The target is a cold-shock protein from Plantactinospora.

Target sequence: MGPAGKPPKDPTDRIPADTIGGWITRGGSGPCYGLVDDDGVEYALHGTGAGTLAVGTRVVATIGPAPADVDCGPGRPVQLRSVRRLT

Starting nanobody, numbered sequentially rather than by an antibody scheme: QVQLVETGGGLVQPGGSLRLSCTASGFDSSGYAMTWYRQAPGKQRELVAVITSSGGWTNYTDSVRGRFTISRDNTKNMVYLQMNSLKPEDTAVYYCNVQRSDSWGQGTQVTVSS

Computed backbone of the complex, before any changes:
């Protein structure tokens, strides 16, 4: 357990299988999306083939290293490998 | 270096209002999501509200939804939390943070008591 007042991003800050949960903040048909995770971290997602995601959709996404020459707007740049909507 | 300074806390009666301010310095906060957290004694710090870098999307923990409003003014490097209809269970130290960084301010105490 980390000490009180410290975010859960200590030395084990990679989530298993590089998975993040959060809400879509910039949507549309892609390939660029925005996401804010459960800890308030904003991501810029790049993913072809992920389809249409509406703003406010709760999702679980698997991510990987950002492509070198892609700018999907504000947030930590990552590759979107897969996405699943939660109800 | 990153500094976050929270102000605007105080002692209020139930049903009252407070407006908290977060002043960011040592970086340009306009490129980042910003959050408010709170921590009551003996409890873990919990997320209260989040606002995206542009301000175009916000979200709240369920217990404050409809009562608290997060906003930002990127020209002033500031983030706000308007707190209405305050309840005793809102008593906590409130912190702002940038993208869950390890840089935390001192926080501002909010005490809701009759």
């Amino acid at each position: 357990m980390g000490p009180a007042g410290k975010p859960p991003k200590d030395p084990t800050d990679r989530i298993p299988a590089d998975t993040i949960g959060g809400w879509i903040t910039r949507g549309g048909s892609g390939p660029c999306y925005g996401l804010v995770d459960d800890d308030g971290v904003e991501y810029a997602l790049h993913g072809t083939g992920a389809g249409t995601l509406a703003v406010g959709t709760r999702v679980v996404a698997t991510i990987g290293p950002a492509p070198a020459d892609v700018d999907c707007g504000p947030g930590r740049p990552v590759q979107l490998r897969s996405v699943r909507r939660l109800t | 270096q990153v500094q976050l300074v929270e102000t605007g806390g105080g002692l209020v009666q139930p049903g009252g209002s407070l407006r908290l301010s977060c002043t960011a310095s040592g970086f340009d906060s306009s490129g980042y999501a910003m959050t408010w957290y709170r921590q009551a004694p003996g409890k873990q710090r919990e997320l209260v509200a989040v606002i995206t870098s542009s301000g175009g999307w916000t979200n709240y923990t369920d217990s404050v939804r409809g009562r608290f409003t997060i906003s930002r003014d990127n020209t002033k490097n500031m983030v706000y939390l308007q707190m209405n209809s305050l309840k005793p269970e809102d008593t906590a130290v409130y912190y702002c943070n940038v993208q869950r960084s390890d840089s935390w301010g001192q926080g501002t105490q909010v005490t809701v008591s009759s």

All structures and changes in binding described here are computed predictions, not measurements.

## Step 1: Gln99Ala

The binder mutation Gln99Ala probably impairs binding severely. Gln99, in CDR3, lies against target Val41 and Glu42 and hydrogen-bonds to the Glu42 backbone. Alanine has neither the reach nor the amide for this, which may explain why the variant cannot be placed reliably. The starting design remains the baseline.

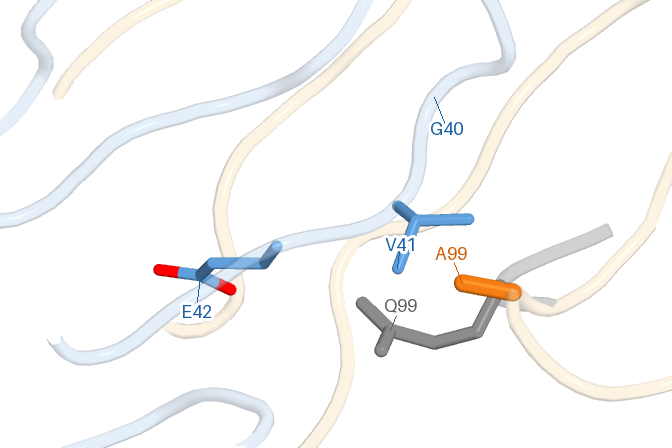
Gln99Ala overlaid on the baseline pose, with the old side chain in gray, the new one in orange and target Gly40, Val41 and Glu42 in blue. The close-ups each come from a single predicted structure, whose polar contacts are dashed; the description keeps to bonds found in a majority of the models.

## Step 2: Arg100Ser

Versus the baseline, the Arg100Ser variant is predicted to be about as good a binder. Arg100, in CDR3, rests against target Pro7 and Pro8 and forms a salt bridge with Asp39. Serine only grazes target Val41 in a shifted pose, so the salt bridge appears dispensable. The baseline is unchanged.

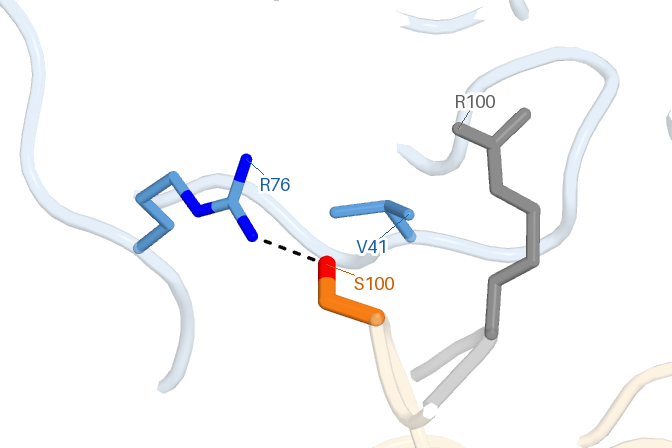
Arg100Ser near target Val41 and Arg76, with the old binder overlaid on the new pose.

## Step 3: Trp57Leu, Asn59Asp, Arg100Asn

According to the prediction, Trp57Leu, Asn59Asp and Arg100Asn together make the binder far worse at holding the target. In CDR2, Trp57 covers target Trp23, Thr25 and Val36, while Asn59 only brushes Trp23. No credible pose remains. Losing the broad indole ring is a plausible cause, though no mutation is isolated, and none is kept.

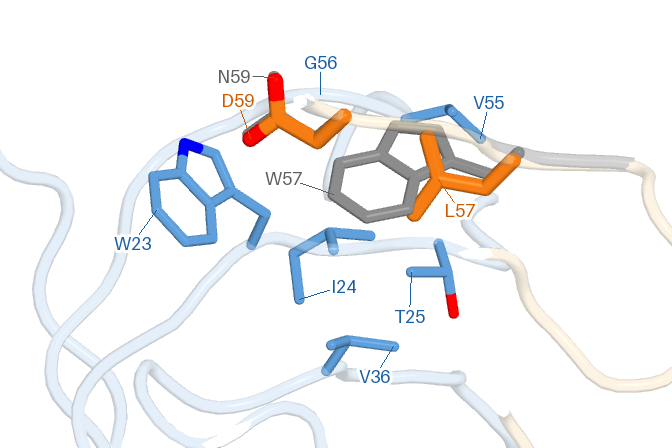
Trp57Leu and Asn59Asp overlaid on the baseline pose near target Trp23, Thr25 and Val36.

## Step 4: Ala33Asn, Gln99Phe, Arg100Tyr

Ala33Asn, Gln99Phe and Arg100Tyr produce much weaker predicted binding and are discarded. Ala33, in CDR1, lightly touches target Gly40 and Glu42, where asparagine may crowd. Phenylalanine cannot replace the hydrogen bond of binder Gln99, nor tyrosine the salt bridge of Arg100. Without a dependable pose, these effects cannot be separated.

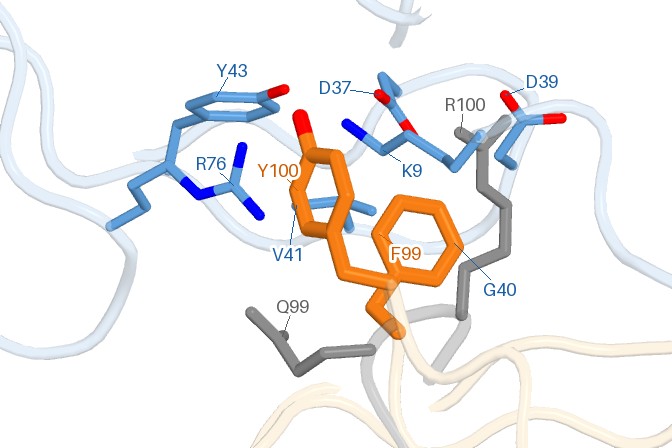
Arg100Tyr and Gln99Phe overlaid on the baseline pose near target Asp39, Val41 and Arg76.

## Step 5: Ala33Gly, Thr52Ile, Arg100Lys

As modelled, the combination of Ala33Gly, Thr52Ile and Arg100Lys is a large loss for binding. Thr52, in CDR2, sits against target Thr25 and Glu42. Isoleucine adds bulk and removes a hydroxyl beside these polar residues, while glycine may loosen CDR1 and lysine preserves the charge. The variant has no convincing pose, the cause is unresolved, and the baseline stands.

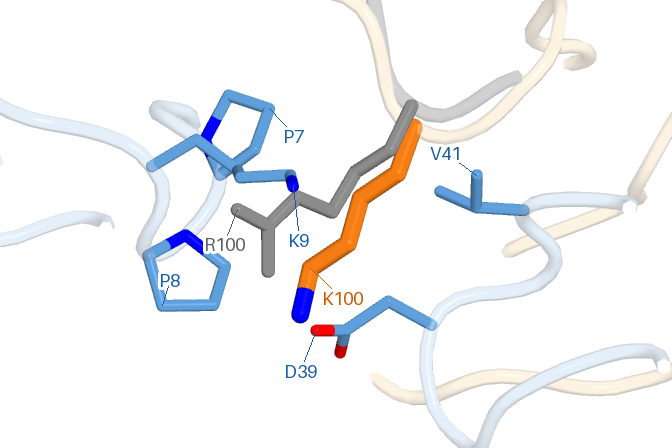
Arg100Lys overlaid on the baseline pose near target Pro7, Pro8 and Asp39.

## Step 6: Tyr32Trp, Ser53Gly, Arg100Ser

Relative to the baseline, Tyr32Trp, Ser53Gly and Arg100Ser together improve predicted binding. In CDR1, Tyr32 only skims target Glu42, whereas Trp32 lies against target Gly75, and binder Gly31 gains a backbone-to-backbone hydrogen bond with that glycine. In CDR2, Gly53 loses serine's side-chain hydrogen bond to target Glu42 but keeps the backbone one. Binder Ser100 trades the arginine contacts for a hydrogen bond to the target Asp39 backbone.

A broad ring may suit the exposed backbone at a glycine, but the gain belongs to the set. All three mutations enter the baseline.

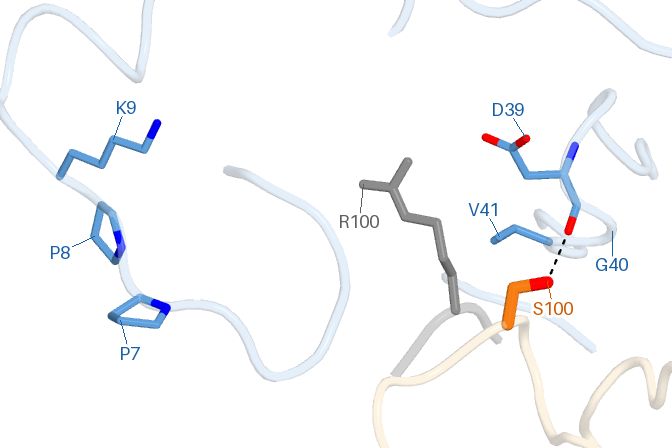
Arg100Ser near target Pro7, Pro8, Asp39 and Val41.

## Step 7: Thr52Met

Thr52Met is expected to impair binding greatly and is not kept. The complex can no longer be modelled with confidence. As with isoleucine earlier, a larger nonpolar residue replaces threonine, suggesting that the space beside target Thr25 and Glu42 suits a small polar side chain.

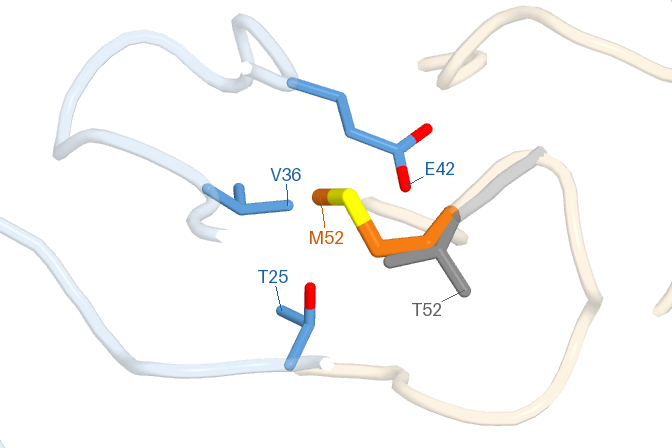
Thr52Met overlaid on the baseline pose near target Thr25, Val36 and Glu42.

## Step 8: Gly31Phe, Thr52Arg, Asn59His

Versus the baseline, the variant with Gly31Phe, Thr52Arg and Asn59His is predicted to be much the weaker binder. It has no reliable pose and is dropped. Arginine may overfill the space by target Thr25 and Glu42, although disturbing the bond to target Gly75 or the slight contact with Trp23 could also contribute.

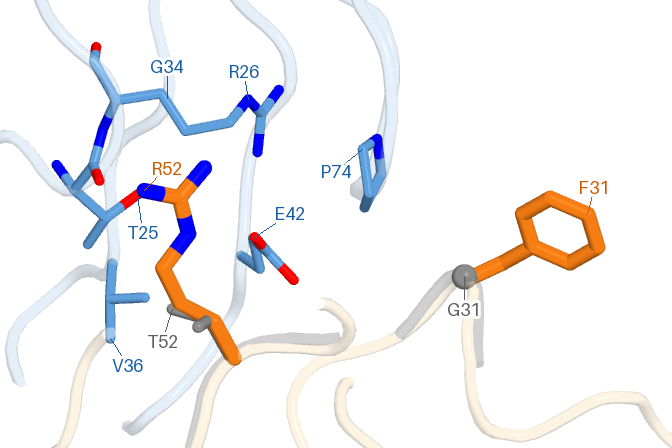
Thr52Arg and Gly31Phe overlaid on the baseline pose near target Thr25, Glu42 and Pro74.

## Step 9: Asp102Asn

According to the prediction, Asp102Asn makes the binder better at holding the target, and it joins the baseline. Asp102, in CDR3, only grazes target Lys6, and asparagine finds no consistent partner. The pose shifts, and binder Ser100 loses its hydrogen bond to target Asp39. Removing a negative charge may help near an acidic surface, but the contacts do not explain the gain.

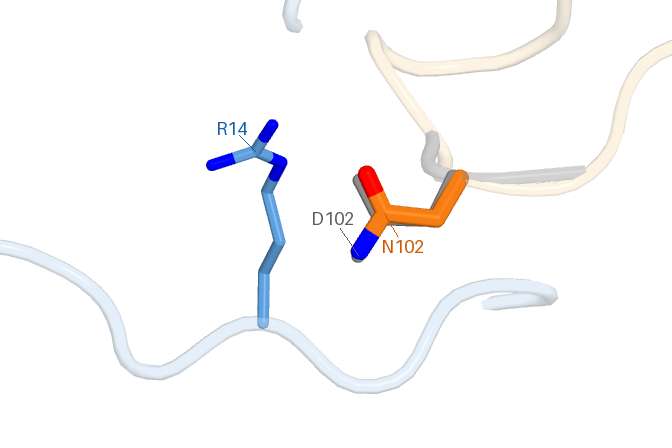
Asp102Asn near target Arg14, with the old binder overlaid on the new pose.

## Step 10: Ser101Lys

Ser101Lys produces far weaker computed binding and is rejected. Ser101, in CDR3, has no persistent target contact, so lost contacts cannot explain why the variant lacks a trustworthy pose. A long, charged side chain may simply be hard to accommodate here.

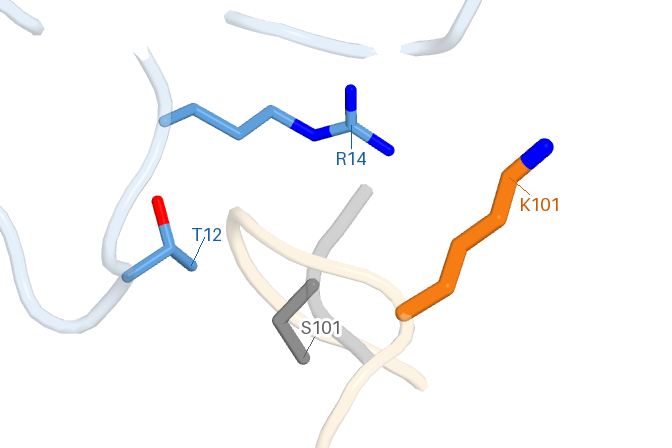
Ser101Lys overlaid on the baseline pose near target Thr12 and Arg14.

## Step 11: Ser30Gly, Ala33Glu, Gly53Phe

Together, Ser30Gly, Ala33Glu and Gly53Phe amount to a large predicted loss for binding. Ser30, in CDR1, has no regular partner, but binder Ala33 and Gly53 both hydrogen-bond to target Glu42 through their backbones. A new glutamate could repel Glu42, and phenylalanine could crowd it. No credible pose is available to distinguish these ideas, and the baseline stays.

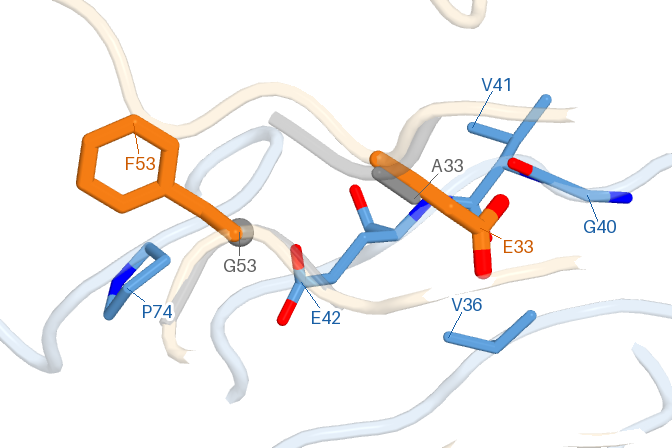
Ala33Glu and Gly53Phe overlaid on the baseline pose near target Gly40, Glu42 and Pro74.

## Step 12: Gly31Arg

Relative to the baseline, Gly31Arg improves modelled binding and is carried forward. Arginine keeps the backbone hydrogen bond with target Gly75, forms a salt bridge with Asp71, and lies along Gly73, bonding to its backbone. Its length and positive charge appear well matched to this target loop. Binder Ser100 also regains its bond to target Asp39.

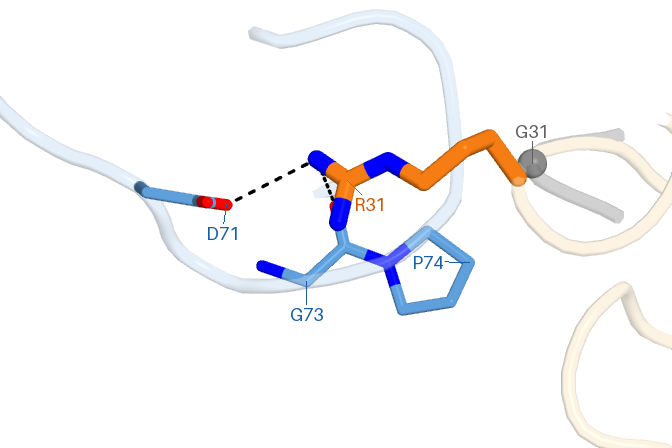
Gly31Arg near target Asp71, Gly73 and Pro74.

## Step 13: Phe27Asp

Phe27Asp is predicted to impair binding and is not adopted. Neither residue at this CDR1 position touches the target consistently, so the contacts offer no explanation. Phenylalanine here often supports the fold of CDR1 in nanobodies, a role that aspartate would probably fill poorly.

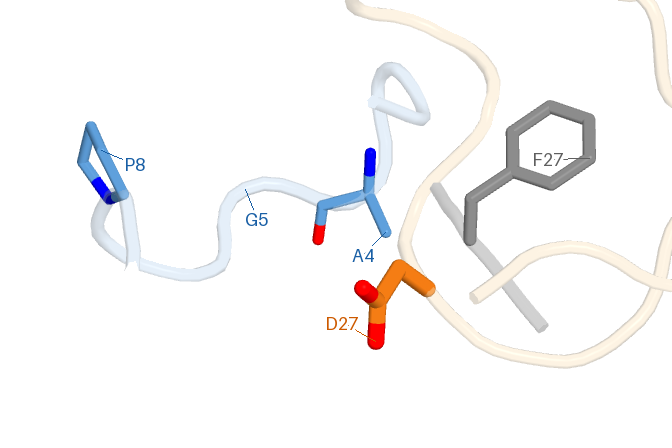
Phe27Asp shown with target Ala4, Gly5 and Pro8.

## Step 14: Ser101Tyr

Versus the baseline, the Ser101Tyr variant is expected to be the weaker binder. Binder Ser101 now brushes target Pro11 and Thr12, while tyrosine grazes only Pro11. As the pose shifts, binder Gln99 loses its packing and hydrogen bond with target Glu42, and Ser100 its bond to target Asp39. Extra bulk seems to displace CDR3, consistent with the lysine result, and serine stays.

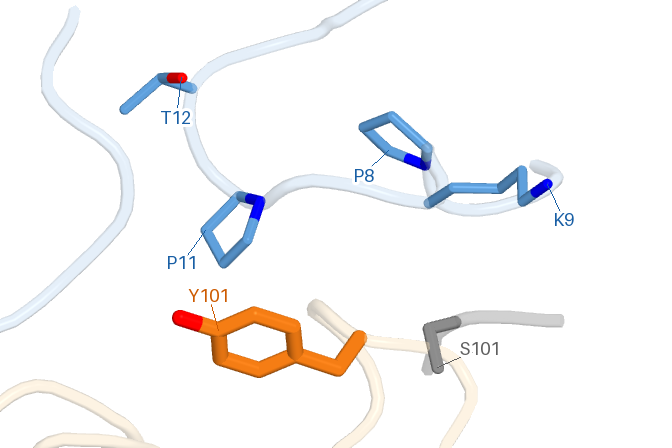
Ser101Tyr near target Lys9, Pro11 and Thr12.

## Step 15: Val50His

According to the prediction, Val50His makes the binder much worse at holding the target. Val50, in CDR2, makes a hydrophobic contact with target Val36. Histidine is larger and more polar, which probably spoils that fit. The variant cannot be positioned with confidence and is set aside.

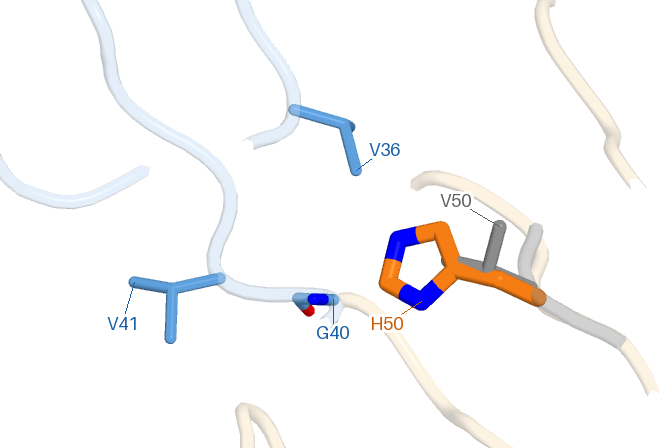
Val50His overlaid on the baseline pose near target Val36, Gly40 and Val41.

## Step 16: Val50Pro, Ser100Asp, Ser101Phe

Val50Pro, Ser100Asp and Ser101Phe produce much weaker modelled binding, and none is retained. In a shifted pose, binder Pro50 leaves target Val36 and only skims Gly40, while binder Phe101 grazes target Pro11. Binder Asp100 exchanges the bond to target Asp39 for contact with Pro11 and a salt bridge with Arg76. That bridge apparently cannot offset the other changes.

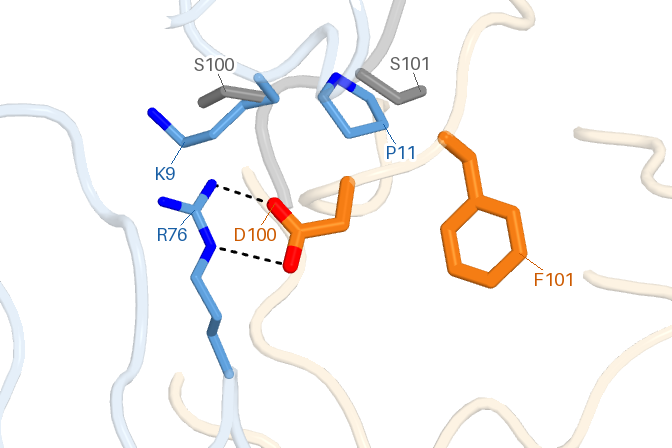
Ser100Asp and Ser101Phe near target Lys9, Pro11 and Arg76, with the old binder overlaid on the new pose.

## Step 17: Ser54Glu, Trp57Phe, Gln99Val

As computed, the set Ser54Glu, Trp57Phe and Gln99Val is a major loss for binding, and the baseline holds. In CDR2, Glu54 loses serine's slight contact with target Pro74, and Phe57 keeps target Trp23 and Thr25 but trades Val36 for Val55 and Gly56. Binder Val99 makes only glancing contacts, without the hydrogen bond to target Glu42.

The pose shifts, and binder Arg31 loses its salt bridge and hydrogen bonds. New packing by binder Arg31 and Trp32 against target Pro74, and by framework Leu47 against target Gly40, does not appear to compensate.

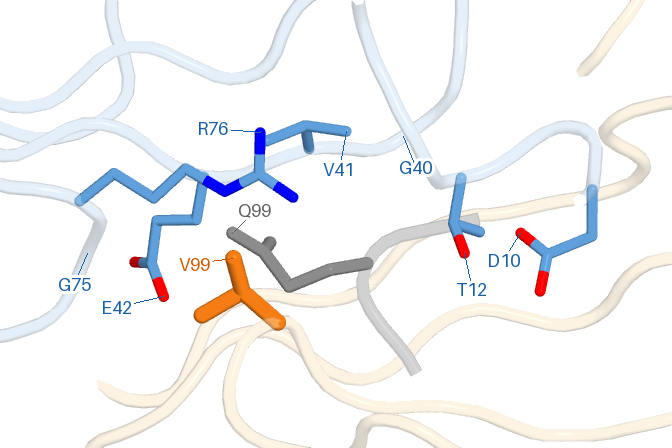
Gln99Val near target Val41, Glu42, Gly75 and Arg76.

## Step 18: Asn102Glu

Relative to the baseline, Asn102Glu does essentially nothing to predicted binding and is not adopted. Binder Asn102 by now rests against target Asp13 and hydrogen-bonds to it, whereas glutamate has no stable contact. That bond therefore seems to contribute little, and charge removal alone is unlikely to explain step 9.

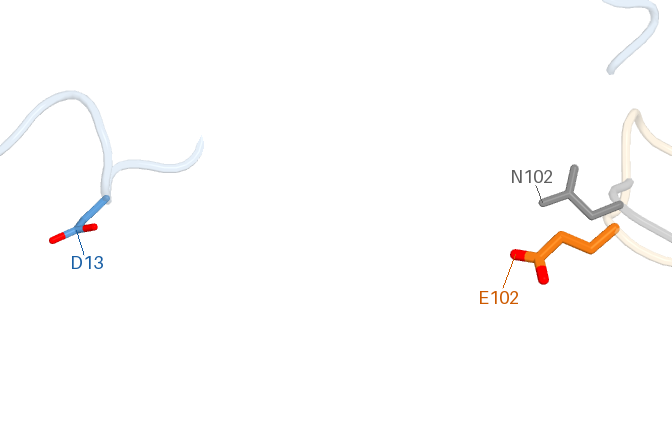
Asn102Glu near target Asp13.

## Final design

The best design is the baseline from step 12, carrying Gly31Arg, Tyr32Trp, Ser53Gly, Arg100Ser and Asp102Asn. It is predicted to bind far better than the starting nanobody, and its interface is modelled with confidence.

Final sequence: QVQLVETGGGLVQPGGSLRLSCTASGFDSSRWAMTWYRQAPGKQRELVAVITGSGGWTNYTDSVRGRFTISRDNTKNMVYLQMNSLKPEDTAVYYCNVQSSNSWGQGTQVTVSS

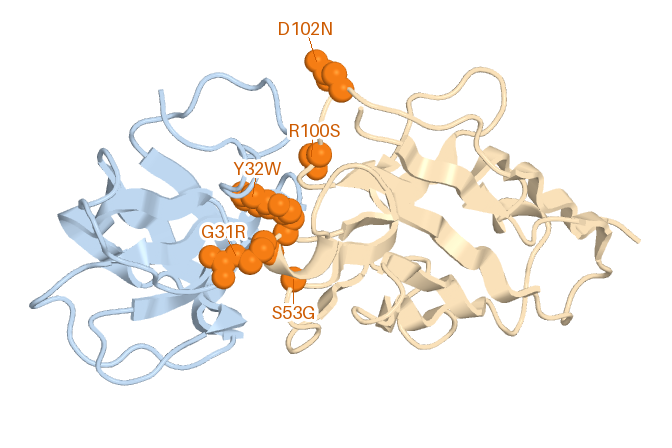
The final complex, with the target in pale blue, the binder in pale orange and side chains that differ from the start as orange spheres.

## What the predictions favor

The predictions favor a binder that surrounds target Glu42 with compact residues and hydrogen bonds. Binder Ala33 and Gly53 bond to it through their backbones, Thr52 sits beside it, and the Gln99 amide reaches its backbone. Nearby, they favor a small hydrophobic residue at binder position 50, against target Val36, and tryptophan at 57, across target Trp23, Thr25 and Val36. Single mutations support the roles of binder Val50, Thr52 and Gln99, while the evidence for positions 33, 53 and 57 comes only from combinations.

In CDR1, the favored residues are arginine at 31, which reaches target Asp71 and Gly73, and tryptophan at 32, which is never tested alone but finally spans target Lys9 to Pro11, Gly75 and Arg76. Binder Ser100 and framework Tyr37 hold the backbone of target Asp39, with no apparent need for a salt bridge. At binder position 102, asparagine is preferred to aspartate, and glutamate does about as well as asparagine.

The predictions disfavor larger side chains at binder positions 52 and 101, histidine at 50, aspartate in place of Phe27, and loss of Gln99. They also caution against counting a new contact as a gain when it comes at the expense of established ones.